A protein surface crowded with arginine and lysine poses a chemical problem: water already solvates these charges well, so a binder must repay the cost of every one it covers. Our site is such a surface, on the RNA 2',3'-cyclic phosphodiesterase of Parafannyhessea umbonata.

Target sequence: MQSNRCANFVLPVAQDVEAEATLASPGMRPSTGEGPAMERRGPLGDDTQDTEPMAHSSGDSTVTRRLFVAALPDEGVRDELVAVQNMTLPHLDHARPTSRGNLHLTLAFLGELDREREARTLEAMRRAAENVRTEEFAVELGPVGCFQKRRGSILWQGFREDGAEGREHEGSRDGMRRLAELRATLGMRLLESGAIPEPLPPFSPHMTLARGCRLRKEEREAGMDAFLAQMNEQLAARNLAAGRLGAAKMRIDAMSLMWSHHPDGGALVYTEVARVSL

Starting minibinder, 92 residues: FELDLDGVKTLDDLLKELLRFLKEMKEVIKEKGDEEAVKELEELIKQFEESKDPEEKMKIVLEADRKFSIKYGGDGEEVDEALELFFKFKKQ

In silico complex, binder last:
């Protein structure tokens, strides 16, 4: 029986740059709030006054952190994502790769949250984990795709759809359905708790590999779709050459509350500040 | 709407690109017909243009990103990258 895994991918079709940008944004965008502009500084749990340079505007309860909720890949999946980066990015004229430590699957971007909303977020995460009443599950990595943008595309790792014409693989049966349920439950609890003022946007599960991606001149006429098809053929061949029966699998066993920050004014780091096991 | 960070070499370059980003966001929101969001973003853009403090300008971008970016197809990772450059240029 031929596998339909490559034919059934989560890739939003690159049909409309505006539509692609919209879909790329919801799951991966750390949003900014009134935090740094309206709040200030220095983490009060630390004697340092400038833990976030923007947080010095006010001295009181206005301290905020830029937060999002994610599922984190384990080291094996991170190695796989880096391998995909190494295989695909050299074929591009330009790309800004996501660092290995920053690779993640965004469930909900929250932006700048004060301490109260951060606490509500963590409570919502706990309630969502209780509500799904599920043990950990797995999702299967799918084809790479992109969100095409006028100023540089976003290359991302997708996931394979459940039950698409084939039998489910061990450990990924119903995985994408469960991921969608987890995300929907999380969104409901975030809204109910007041951590977010509006429902989350539609879920478009993906893991960003690089941003600002541009095709080389000789490949621009054939277009991004042709590039992706070639890369996905090479990925499939790589898996077969390695003797794998299927693509890599990612365990979803927790939700992580992530802090987006720049320690010492340096490189972007996503730091896990809380974790809720499923 | 999108940030173009490849040509940004200075803080002034970054701030100009951030203003362009806010204005592009406004045009996208206007096309979607959300006139109230357009008015809010116009006020933020006015504040950005009137400010002389780069930190205040960056805070305005963070607020706009939080309020509108996700809802209208923006991407918070672009803003994360802009923040990285902002801190880099401030250390110069």
């Amino acid at each position: 029986m031929q596998s339909n895994r490559c034919a059934n991918f989560v890739l939003p079709v690159a049909q409309d740059v505006e539509a692609e940008a919209t879909l790329a944004s919801p799951g991966m965008r750390p949003s900014t709030g009134e935090g740094p502009a309206m709040e200030r500084r220095g983490p009060l749990g630390d004697d340092t006054q400038d833990t976030e340079p923007m947080a010095h505007s006010s001295g009181d309860s206005t301290v905020t952190r830029r937060l999002f909720v994610a599922a984190l890949p384990d080291e094996g999946v991170r190695d796989e994502l880096v391998a995909v980066q190494n295989m695909t990015l050299p074929h591009l004229d330009h790309a800004r790769p996501t660092s290995r430590g920053n690779l993640h699957l965004t469930l909900a971007f929250l932006g700048e949250l004060d301490r109260e909303r951060e606490a509500r977020t963590l409570e919502a995460m706990r309630r969502a984990a209780e509500n799904v009443r599920t043990e950990e599950f797995a999702v299967e990595l799918g084809p790479v795709g992109c969100f095409q943008k006028r100023r540089g595309s976003i290359l991302w790792q997708g996931f394979r759809e459940d039950g698409a014409e084939g039998r489910e693989h061990e450990g990924s049966r119903d995985g994408m359905r469960r991921l969608a349920e987890l995300r929907a439950t999380l969104g409901m609890r975030l809204l109910e708790s007041g951590a977010i003022p509006e429902p989350l946007p539609p879920f478009s599960p993906h893991m960003t590999l690089a941003r600002g991606c541009r095709l080389r001149k000789e490949e621009r006429e054939a277009g991004m779709d042709a590039f992706l098809a070639q890369m996905n053929e090479q990925l499939a061949a790589r898996n077969l050459a390695a003797g794998r029966l299927g693509a890599a699998k990612m365990r979803i066993d927790a939700m992580s509350l992530m802090w987006s920050h720049h320690p010492d004014g340096g490189a972007l780091v996503y730091t896990e500040v809380a974790r809720v096991s499923l | 709407f999108e940030l173009d960070l490849d040509g940004v070499k200075t803080l002034d370059d970054l701030l100009k690109e951030l203003l362009r980003f806010l204005k592009e966001m406004k045009e996208v929101i206007k096309e979607k017909g959300d006139e109230e969001a357009v008015k809010e973003l116009e006020e933020l853009i006015k504040q950005f243009e009137e400010s002389k403090d780069p930190e205040e300008k960056m805070k305005i971008v963070l607020e706009a990103d939080r309020k509108f970016s996700i809802k209208y197809g923006g991407d918070g990772e672009e803003v994360d990258e802009a923040l990285e450059l902002f801190f880099k240029f401030k250390k110069q």

Every structure and every effect on binding here is computed by a model, not measured. At the start, acidic residues on the binder's helix 4 face target R66, R96, K149 and R211, with helix 3 and the N-terminal loop alongside. Each mutant is made from the current lead and compared with it, beginning with this design.

What happens with D6S in the N-terminal loop and L62Y and R66L in helix 3? The mutant ranks far worse. Binder Y62 and L66 find new packing around target F9 as the pose shifts, but S6 lacks the aspartate's salt bridges to target R96 and R214. The added packing may not repay the lost charge pairs.

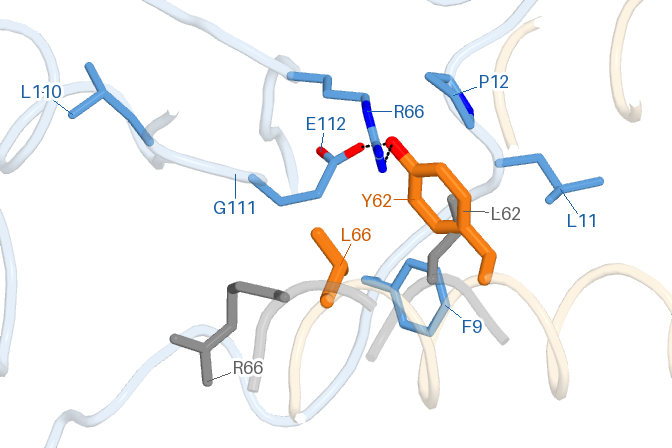
L62Y and R66L near target F9, G111 and E112, with old side chains gray, new ones orange and target residues blue. In every panel, a dashed line is a polar contact in that particular model; the discussion ignores those that don't recur across predictions.

How about K59D in helix 3, with L83A and K91F in helix 4? This is predicted to impair binding severely. Binder L83 rested against target H262, and K91 hydrogen-bonded to the backbone of target D264, while K59 had no lasting partner. The model cannot place the mutant reliably, so weakened helix 4 contacts are only a plausible cause.

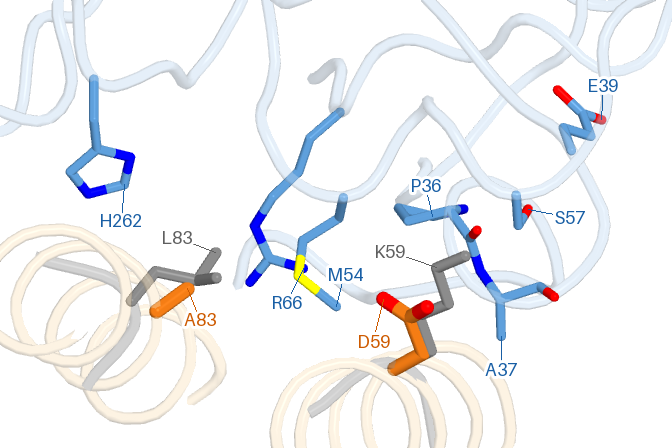
K59D and L83A laid onto the earlier design's pose, with target R66 and H262.

Suppose we make L62V, D65L and L83K? The mutant is far less likely to bind, by the model, and has no dependable pose. The mutations remove binder D65, a salt-bridge partner of target R66, and replace the leucine beside target H262 with lysine. Both changes make the binder more positive, which probably suits this basic site poorly.

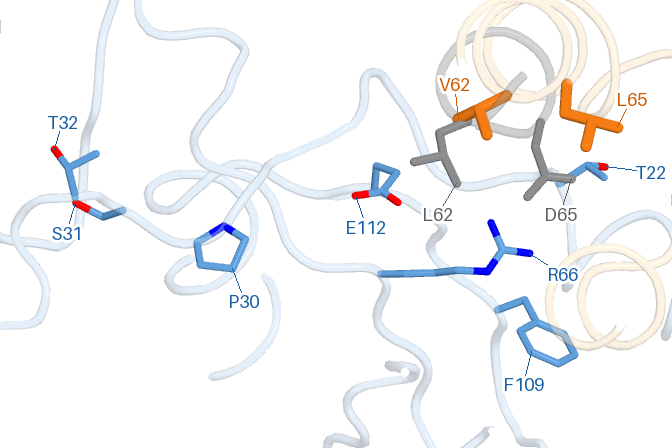
L62V and D65L with target R66, F109 and E112.

Where do D4Q, E63H and F87Y take us? The mutant ranks about the same, so the starting design remains the current lead. Binder Q4 loses a salt bridge to target R214, Y87 lies against target H262 and G265 as phenylalanine did, and H63 only grazes the target. Helix 3 gains contacts with target F109, L110 and E112, perhaps offsetting the loss.

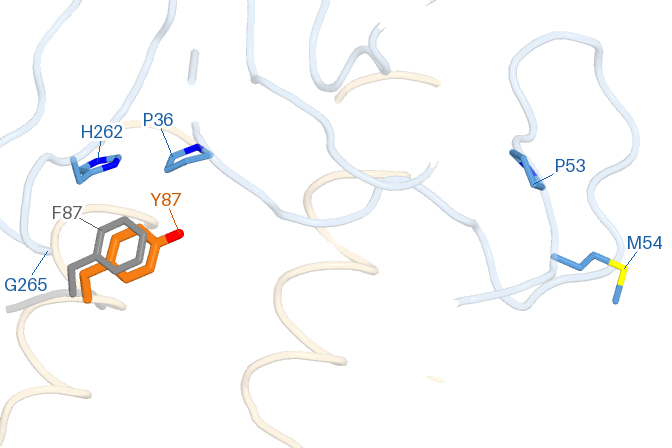
F87Y beside target H262 and G265.

And if F87Y comes with F1M and G76P? This is computed to be strongly favorable, and the mutant becomes the current lead. At the start of helix 4, P76 keeps the backbone hydrogen bond to target R66 and adds packing against target F109. Binder M1 makes no stable contact, and Y87 keeps the same partners. Proline is a likely contributor, since it can also stiffen a helix's first turn, but it is not tested alone.

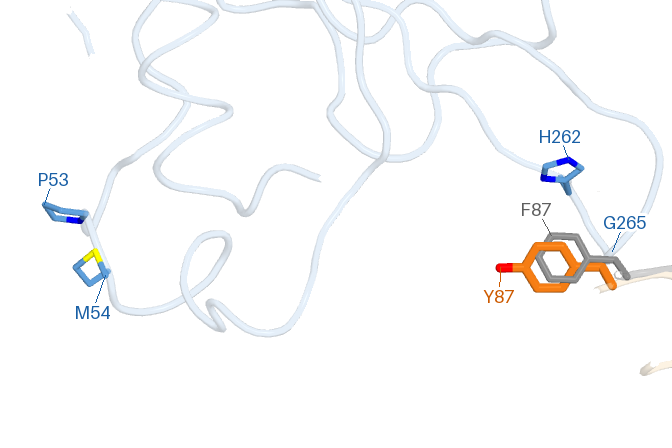
F87Y with target P53, M54, H262 and G265.

What do D75Y and D80I do? They are predicted to impair binding greatly, and no trustworthy pose emerges. Binder D75, in the loop before helix 4, paired with target K149 and R211. Binder D80 paired with target R66 and hydrogen-bonded to target S260. Neither replacement can form a salt bridge, which probably leaves those positive charges uncompensated.

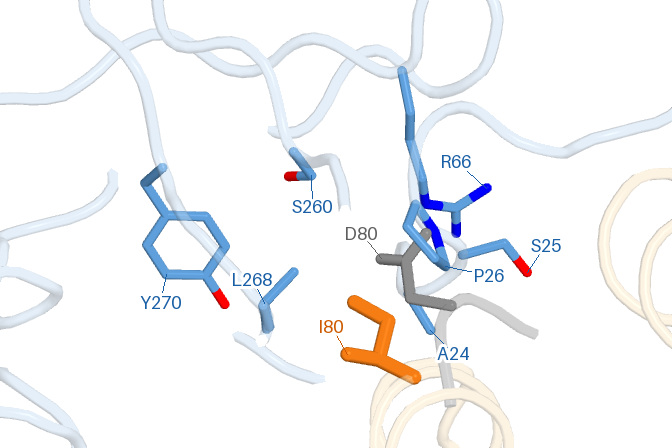
D80I among target R66, S260, L268 and Y270.

How does the combination E24D, E77Q and E84W fare? It ranks far worse, with the binder's placement uncertain. It shortens the helix 1 acid that reached target R150, neutralizes a partner of target R211, and puts a bulky ring where glutamate fitted against target H262 and A267. Any of these could be responsible.

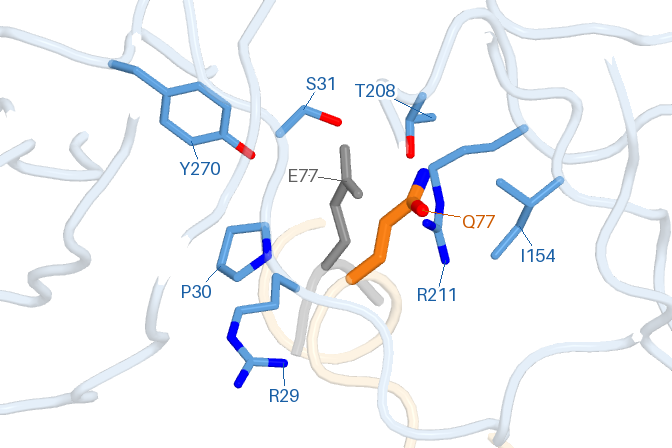
E77Q laid onto the earlier design's pose, near target T208, R211 and Y270.

What should we expect from T10N, S69I and V79M? Predicted binding is essentially unchanged, and the mutations are not kept. Binder positions 10 and 69 have no persistent target contact before or after, and methionine at 79 leans on target R66 as valine did.

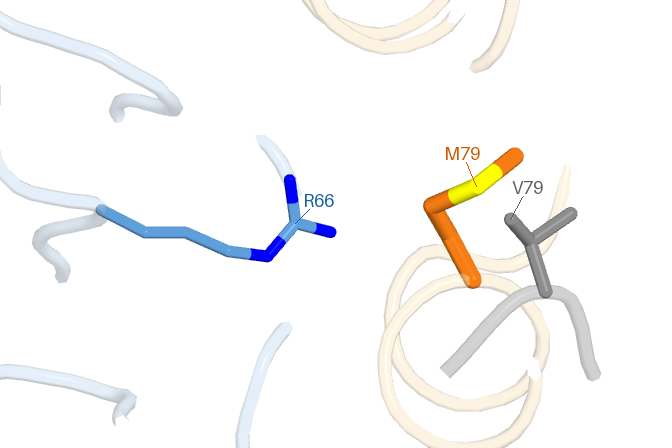
V79M beside target R66.

What follows from R66I and Y87F in the binder? The pair is computed to be unfavorable. Isoleucine escapes the nearby positive charge of target R117 and packs against target F109 and G111, but gives up a hydrogen bond to the backbone of target E112. Binder E2 also loses its salt bridge to target R150, while position 87 keeps its contacts. The polar losses may outweigh the packing.

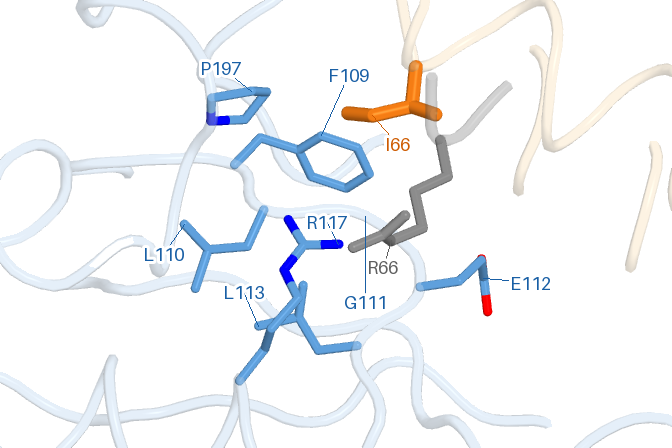
Binder R66I near target F109, G111, E112 and R117.

Which way do D4E, K16E and E77M move the design? It becomes far less likely to bind, by the model. Binder E4 bridges to target R214 in place of R151, and E16 has no regular partner. Binder M77 lies against target R211 and Y270 but cannot pair with the arginine's charge, suggesting that covering R211 is no substitute for neutralizing it.

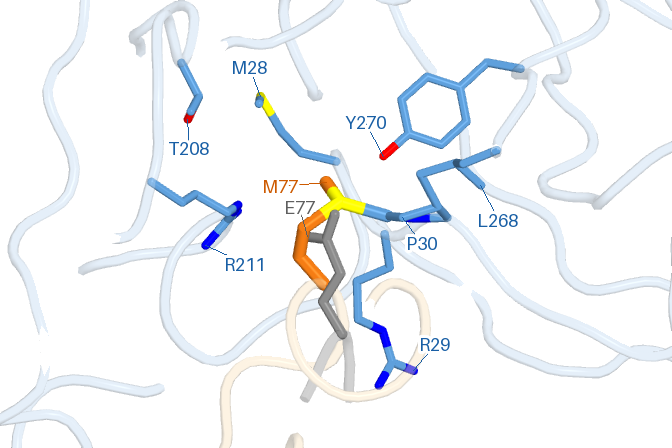
E77M with target T208, R211 and Y270.

What if we introduce E24Y, E78W and E84N? The mutant ranks far worse. Binder positions 24 and 78 lose their salt bridges to target R150 and K149, respectively, and N84 only brushes the target's H262 loop. Binder Y24 finds target F9, but that apparently cannot make up for removing the acids.

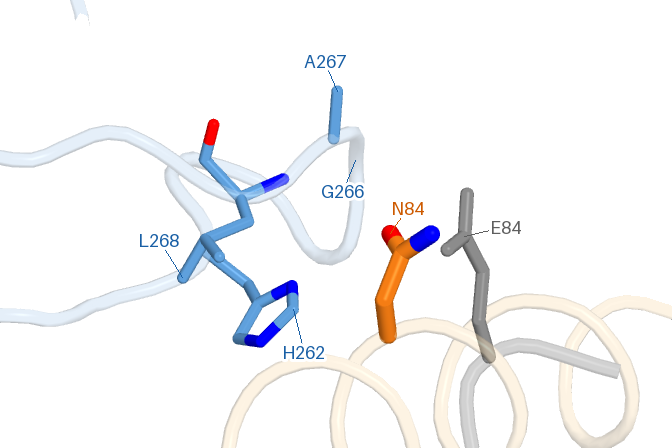
E84N near target H262, G266, A267 and L268.

How do T10N and V79M behave alongside L22M? This set is predicted to improve binding and gives us the current lead. Binder M79 still rests on target R66, now joined by binder L83. Neither N10 nor M22, in helix 1, holds a target contact. Comparison with the earlier T10N, S69I and V79M mutant hints at an indirect effect of M22, but the contacts do not explain how.

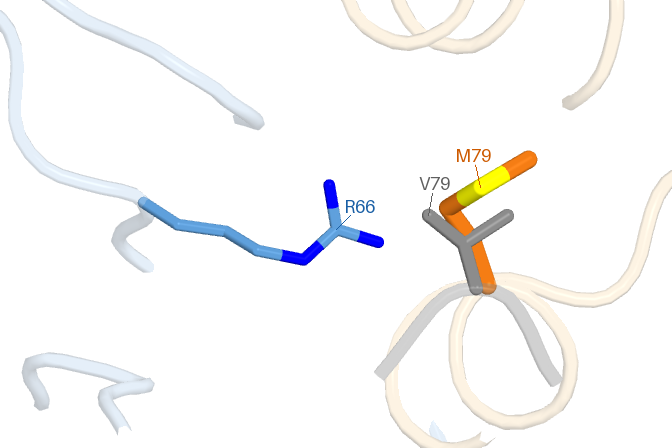
V79M and the neighboring target R66.

What comes of E2L, L83F and K91Y? They are computed to be strongly unfavorable. Binder L2 still touches target K149 but loses the salt bridge and hydrogen bonds to target R150. Binder F83 keeps target H262 while exchanging target R66 for M28, and Y91 drops the hydrogen bond to target D264. Lost polar contacts near both ends of the binder are a plausible cause.

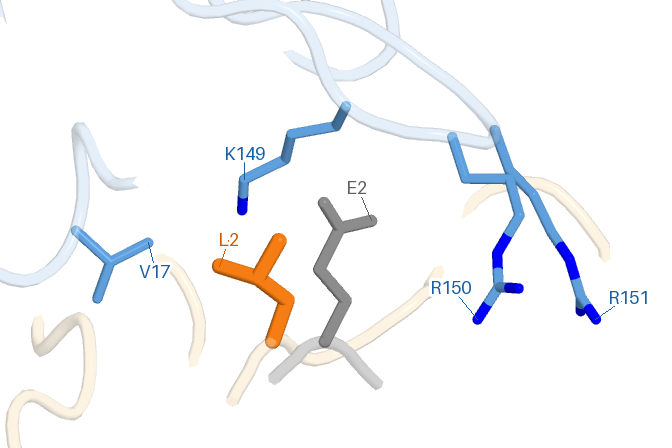
E2L beside target K149, R150 and R151.

What about pairing F21Y with S69I? The mutant ranks better and takes over as the current lead. Binder I69 now packs against target F109, I70 moves from there to target P197, and binder R66 hydrogen-bonds to the backbone of target L110, though binder D65 loses its salt bridge. Helix 3 may be better seated. Yet I69 made no lasting contact in its earlier mutant, so Y21 may matter despite having no target partner.

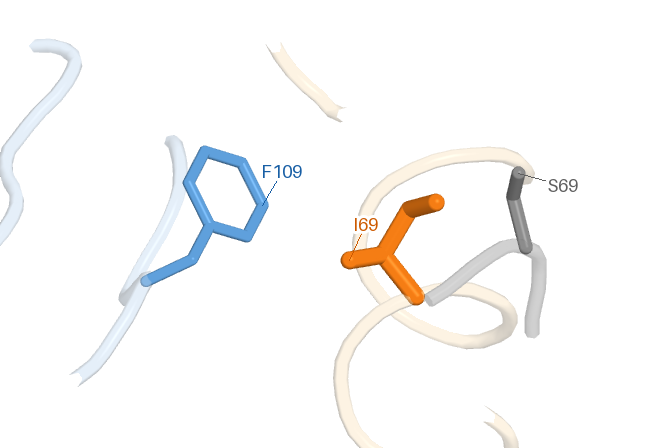
S69I beside target F109, with the old binder laid onto the new pose.

Where do L62Y, I69V and L83M leave the design? They are predicted to impair binding sharply. Binder Y62 adds a hydrogen bond to target E112 and M83 stays on target H262, but the shorter V69 no longer engages target F109. Binder I70 slips back from target P197, and binder R66 releases target L110, which suggests that the seating of helix 3 is undone.

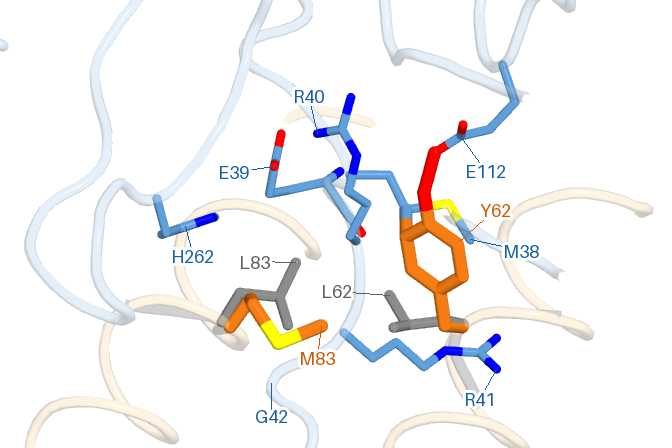
L62Y and L83M near target E112 and H262, with the old binder laid onto the new pose.

The best design therefore carries F1M, T10N, F21Y, L22M, S69I, G76P, V79M and F87Y. It ranks far better than the start, and its interface is predicted with confidence.

Final sequence: MELDLDGVKNLDDLLKELLRYMKEMKEVIKEKGDEEAVKELEELIKQFEESKDPEEKMKIVLEADRKFIIKYGGDPEEMDEALELFYKFKKQ

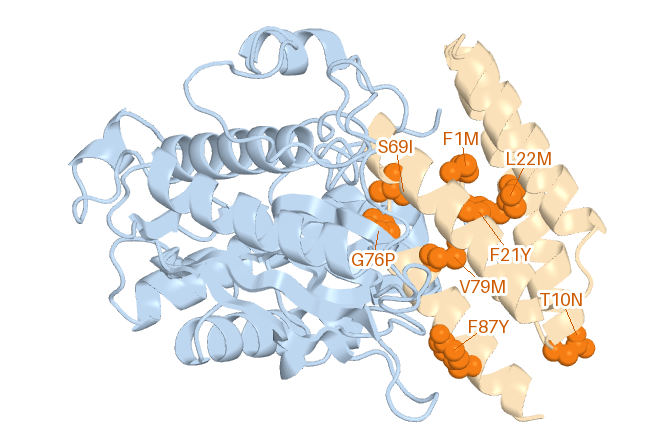
The whole final complex, with the target pale blue, the binder pale orange and side chains that differ from the start as orange spheres.

The predictions favor an acidic center: binder D75, E77, E78 and E81 facing target K149, R211 and R96, and binder D80 engaging target R66, S260 and Y270. In the N-terminal loop, E2 and D4 supply polar contacts to target R150 and R151.

Around these charges, they favor fitted nonpolar packing: binder I69 and P76 on target F109, I70 on target P197, and L83 and an aromatic residue at 87 on target H262. Binder R66 and K91 add hydrogen bonds to the target's backbone.

Because the mutations came in groups, these preferences are inferences. They argue against trading salt-bridging acids for neutral or bulky side chains, and against replacing binder L62, R66 or L83, since every mutant that changes one of those three ranks worse.